Scientist: The target is an anti-sigma factor antagonist from Jatrophihabitans, possibly just one domain, and the binder is an 80-residue minibinder.

Target sequence: MSSLSLSARRENGTAVLSLDGELDLATVPALRDTALAELGEPGTATLVLDLARLTFLDSTGIGCWIELRNHAEGAGKELALRAVPAAARRTVTIAGLAPVFGIDAS

Starting binder: MSRRERIRRRYIERLRRLLEEALEEGEDADELRERFEEEIEEAVRAAQRASEEDRRAFLRAYGEMHRILFEFVRELRRRQ

Folding the sequences together gives this model.
């Protein structure tokens, strides 16, 4: 059974949400709800997803990141990814999304 | 209607048809996920060969597709 643990911290206008575990169709709802709540905070200008402890990612997880980024743009805010795992980096790069999330396509 | 809106409508309509078929066939969330992933994988490969403008339009539609899929899967699991 897949699981995802989320932890958040705030520093000035930036909220950092750390993902620990698996991001797939079963766990996307938790990420989506938490991230939208963070983006809804008046003091938040940027939401950073810290992926250092992410152990699994599929297309539904990437789709969730795209949904969140589109939402942030509509609210005049920014979504960024940090510590993108190598396999996820390749998938994001192949889809042409690396510039959208500000990650190195190497 | 703009090219961006035509692209969006096409992908959203494809998703809605997939969801209707899933309901009619009695598919569970795992079966739906597999069909969606096949659809998405194909669409991503096509977008790699598209113009930058069309690729960007696809990305906006992709995000909306996932929002709709998420709500649908939540409903499926409530029924089970």

Where is the site?

Colleague: It spans target helices carrying P29, R32, S59, T60, G63 and L97, plus loop residues such as L25 and D58. The binder's second and third helices face it. All structures and binding effects here are computed, with no experimental test.

Scientist: Binder E71 forms a salt bridge with target R32. What does E71I do?

Colleague: Predicted affinity falls, and no reliable pose emerges. Losing the charge pair may be the cause. We keep the start as the working design.

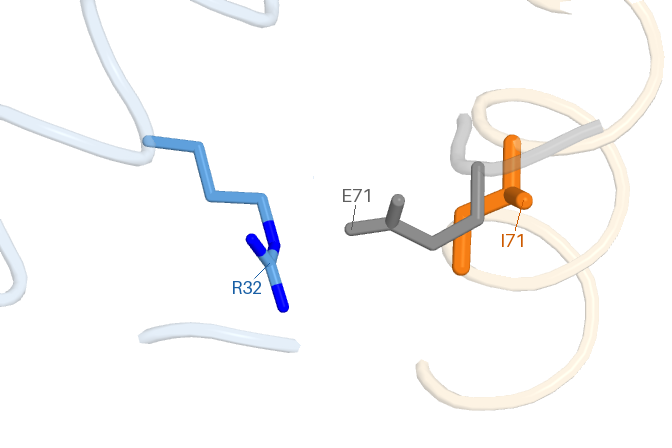
E71I beside target R32, with the old side chain gray, the new one orange and the target blue. Here and below, any dashes link polar atoms that lie close in one sampled model; some don't hold up in repeat predictions, and the text doesn't count them.

Scientist: Next is Q48Y+R60S+Y62F. Q48 and Y62 hydrogen-bond to the target backbone at I94 and S59, respectively, and R60 pairs with target E73.

Colleague: That is predicted to destabilize the complex, leaving the pose uncertain. Three polar links are altered together, so none can be singled out.

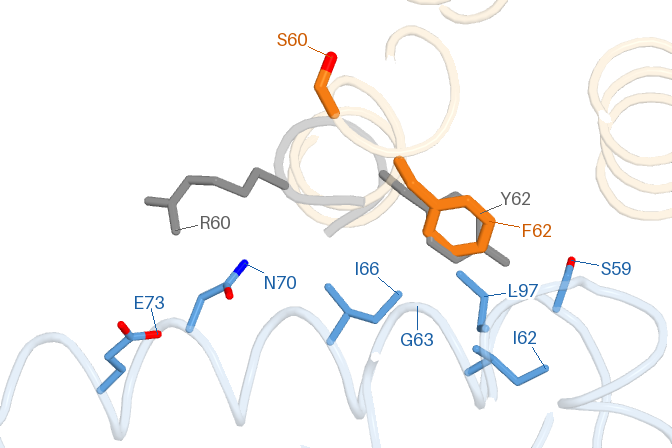
Y62F and R60S near target S59, I62, I66 and E73.

Scientist: And H66T, where the histidine rests against target T60 and G63?

Colleague: Predicted affinity rises sharply, and this becomes the working design. Threonine keeps both contacts, while binder E37 gains a hydrogen bond to the target's S59 backbone. A smaller side chain probably lets the helices settle closer. E71's salt bridge disappears, so it seems dispensable here.

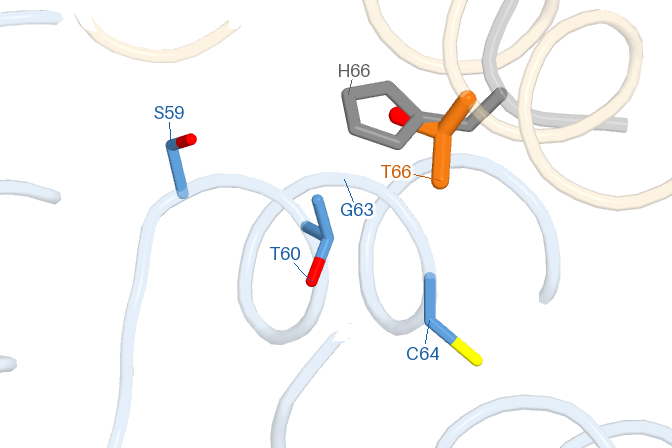
H66T with target S59, T60, G63 and C64.

Scientist: Binder F70 lies against target P29 and R32. How does F70V fare?

Colleague: It is predicted to stabilize the complex greatly, and we carry it forward. Valine touches target V28 and P29, suggesting that a compact hydrophobic group fits this spot better than a ring.

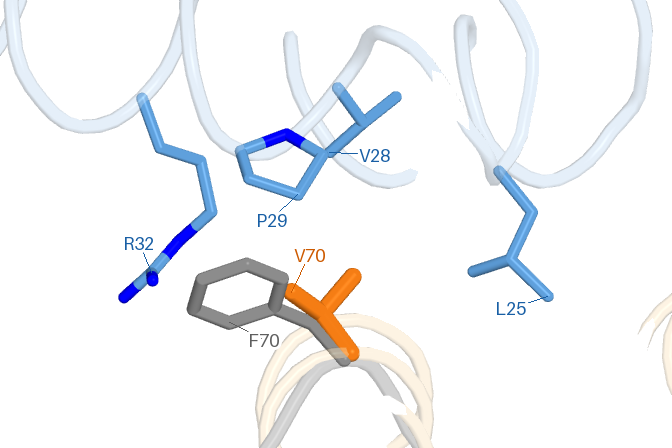
F70V among target L25, V28, P29 and R32.

Scientist: What about R33Y+G63H+R74M? R33 touches target L25, binder G63 grazes the helix around target I66, and R74 pairs with target D33.

Colleague: Predicted affinity falls steeply, with no dependable pose. Histidine may crowd the space glycine leaves, but the other edits could matter as much.

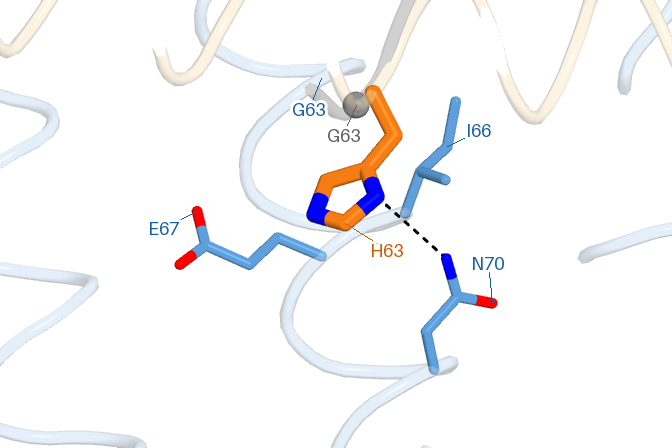
G63H facing target G63, I66, E67 and N70.

Scientist: Take R33Q+I40M+E41R. R33 contacts target L25, I40 meets target S59, and E41 has no lasting partner.

Colleague: Predicted affinity falls. Glutamine adds hydrogen bonds to target D58 and T60, but M40 and R41 hold no steady contact, and binder Y62 leaves target I62. The lost packing may outweigh the new bonds.

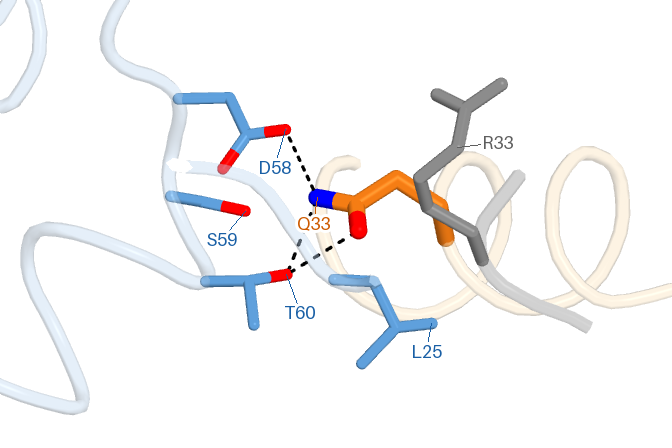
R33Q with target L25, D58, S59 and T60.

Scientist: And R33Q+I40M+V73L, where V73 also leans on target L25?

Colleague: This time predicted affinity rises, giving a new working design. Q33 hydrogen-bonds to target D58 and S59, L73 stays on L25, and binder V44 gains packing against target G96 and L97. Leucine may cover L25 better, though this variant also omits E41R, so the credit is unclear.

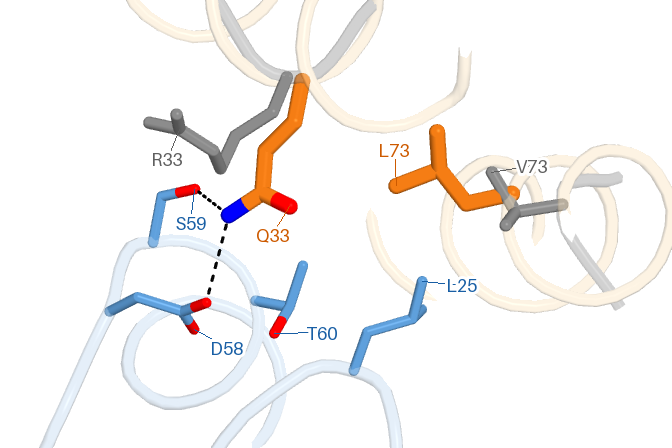
R33Q and V73L near target L25, D58, S59 and T60, with the old binder laid onto the new pose.

Scientist: Binder L59 touches target V100, and its backbone hydrogen-bonds to target N70. What happens with L59S?

Colleague: It is predicted to destabilize the complex severely. Serine bonds to target R69 and the A95 backbone, but the V100 contact goes, as does V44's packing on target G96 and L97. Polar bonds apparently cannot replace leucine's hydrophobic bulk.

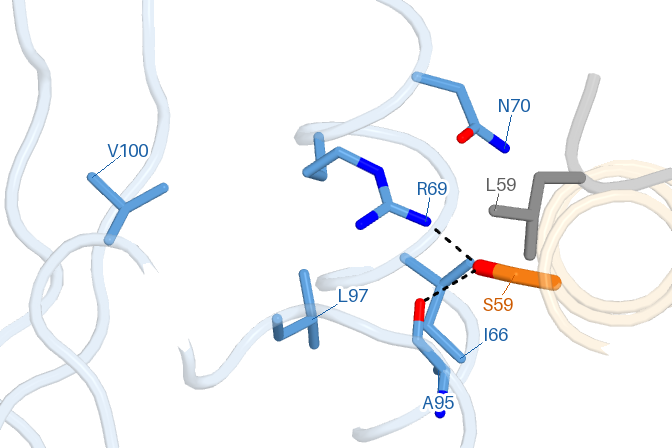
L59S among target R69, N70, A95, L97 and V100.

Scientist: Consider Q48Y+R74Y+R77S. Q48 bonds to the target's G96 backbone, R74 now bonds to its L25 and A26 backbone, and R77 only brushes L25.

Colleague: Predicted affinity falls a long way. Y48 reaches target P99 and V100, but Y74 and S77 scarcely meet L25. Losing arginine's hydrogen bonds to that loop is a plausible contributor.

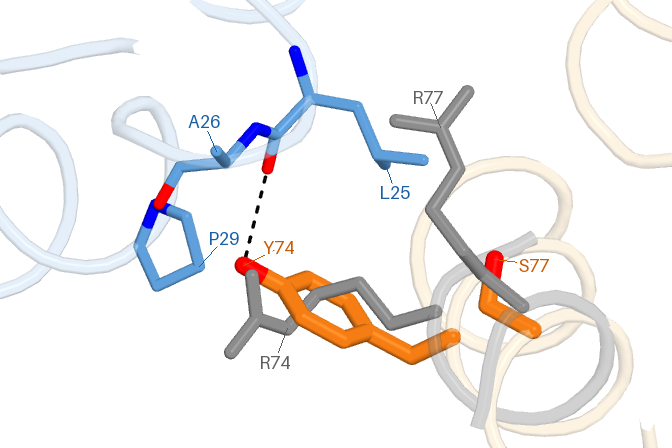
R74Y and R77S beside target L25, A26 and P29.

Scientist: How about L59V+R60D+L73N? The leucines contact target V100 and L25, respectively, while R60 skims target N70.

Colleague: There is a large fall in predicted affinity, and the binder shifts. V59 touches target L97 and V100, and D60 has no steady partner. N73 still meets L25, where a polar amide is probably a poor match.

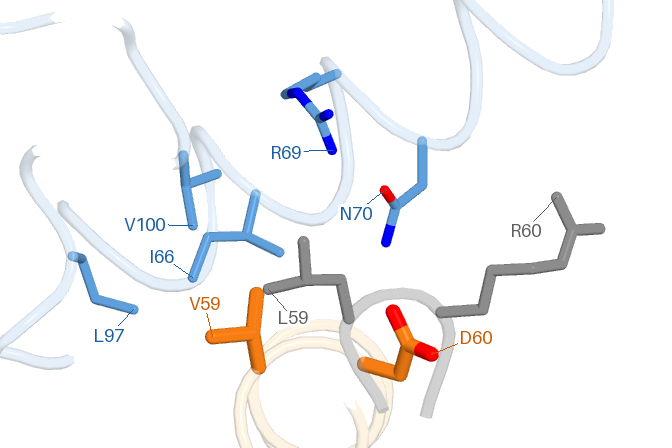
L59V and R60D near target I66, N70, L97 and V100.

Scientist: Then R60Y+R67E+L73A? R60 and L73 are as before, and binder R67 lies against target E67 and the like-charged R32.

Colleague: The set is predicted to destabilize the complex strongly, again moving the binder. Y60 bonds to target E73. The new glutamate pairs with target R32 but sits near target E67, trading one repulsion for another. Alanine probably also covers less of L25.

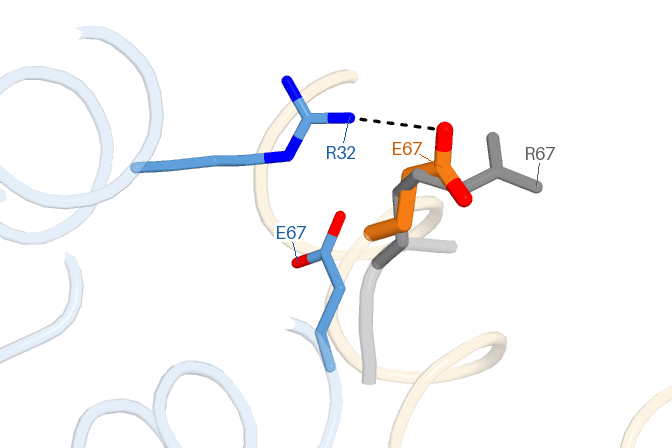
R67E with target R32 and E67.

Scientist: Binder Q33 bonds to target D58 and S59 and touches T60. What does Q33T give?

Colleague: Predicted affinity falls markedly. Threonine hardly reaches the target, and binder V70 loses contact with target V28 and T60. The side chain seems too short to make glutamine's bonds.

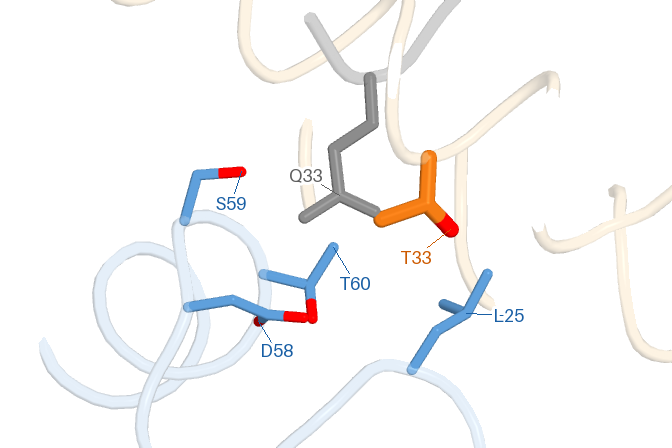
Q33T near target L25, D58, S59 and T60.

Scientist: What of R60Q+V70F+L73I? R60 skims target N70, V70 nestles against target L25, V28 and T60, and L73 contacts L25.

Colleague: Predicted affinity falls heavily. Q60 and I73 keep similar contacts, while F70 meets target L25 and P29, and binder R74 loses its hold on L25. That fits the earlier preference for valine, although three edits share the result.

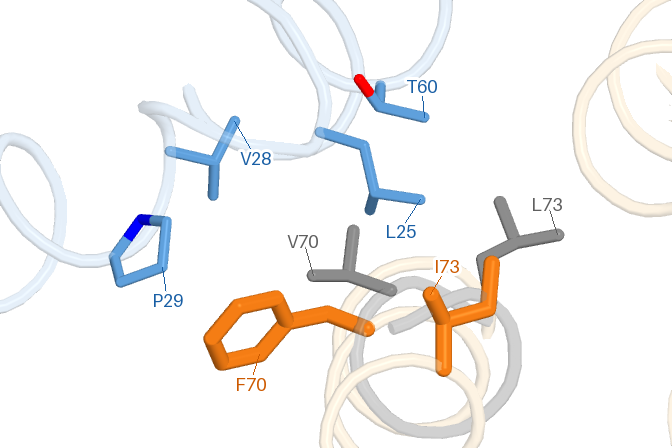
V70F and L73I with target L25, V28, P29 and T60.

Scientist: And G63N+R67K+R74M? Binder G63 grazes target I66, E67 and N70, R67 contacts target R32 and E67, and R74 grips the L25 loop.

Colleague: They are predicted to destabilize the complex greatly, and no trustworthy pose appears. Both variants that enlarge binder G63 also remove R74, so those effects cannot be separated.

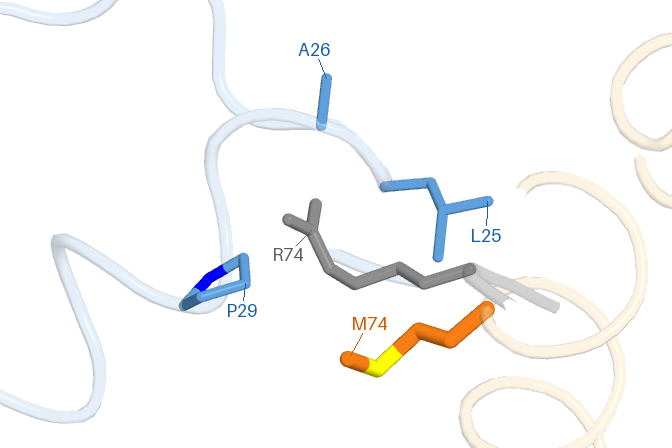
R74M beside target L25, A26 and P29.

Scientist: Binder A47 makes no lasting target contact. What does A47M do?

Colleague: Predicted affinity is essentially unchanged, so alanine stays. Methionine finds no partner either, and Q48's bond to target G96 disappears at no evident cost.

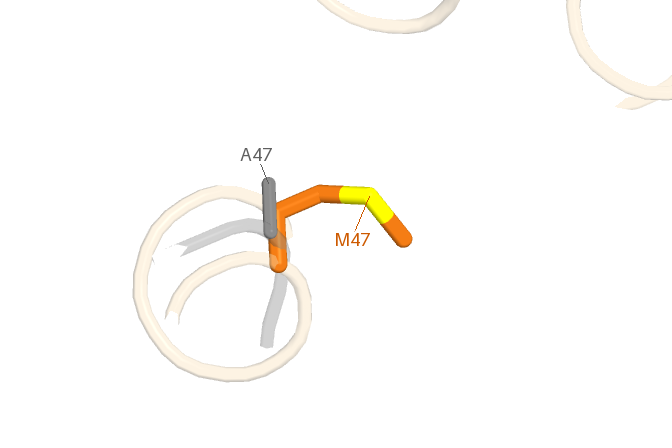
A47M, with no target residue close enough to draw.

Scientist: Binder E37 touches and hydrogen-bonds to target S59. What about E37Q?

Colleague: Predicted affinity holds about level, and we keep glutamate. Glutamine retains the packing without the bond, suggesting that neither the bond nor the charge is critical.

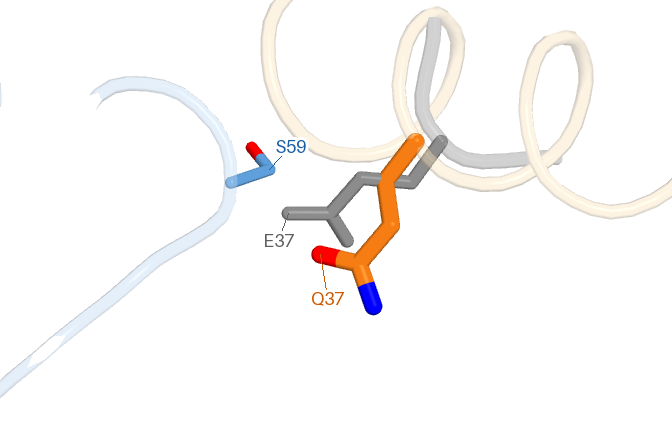
E37Q beside target S59.

Scientist: And Q33Y, replacing the glutamine that bonds to target D58 and S59?

Colleague: It is predicted to destabilize the complex substantially. Tyrosine bonds to D58 and touches target L25 and T60, but the S59 bond goes, and binder V44 leaves target G96 and L97. The ring may push the helix out of position.

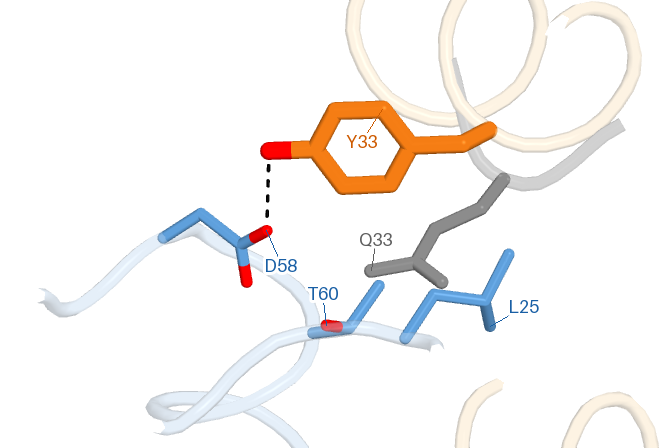
Q33Y near target L25, D58 and T60, with the old binder laid onto the new pose.

Scientist: Which design comes out best overall?

Colleague: The one carrying R33Q+I40M+H66T+F70V+V73L. Its predicted affinity is far above the start's, and its interface is modelled with confidence.

Final binder: MSRRERIRRRYIERLRRLLEEALEEGEDADELQERFEEEMEEAVRAAQRASEEDRRAFLRAYGEMTRILVEFLRELRRRQ

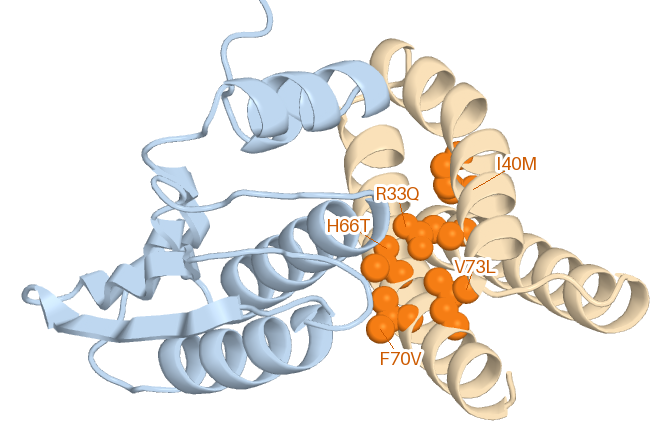
The final complex, with the target pale blue, the binder pale orange and side chains that differ from the start as orange spheres.

Scientist: So what does this target want from a binder?

Colleague: The predictions favor compact side chains on the binder's third helix: T66 against target G63, and V70 against target L25, V28 and T60. They also favor hydrophobic L59 on target V100, and Q33, long and polar enough to bond to target D58 and S59.

With less certainty, they support L73 and R74 on the target's L25 loop, V44 and Y62 around target L97, and glycine at binder position 63. Binder positions 37 and 47 tolerate the edits tried.

They argue against rings at binder positions 66 and 70, threonine or tyrosine at 33, and trading hydrophobic packing for extra hydrogen bonds, as at 59.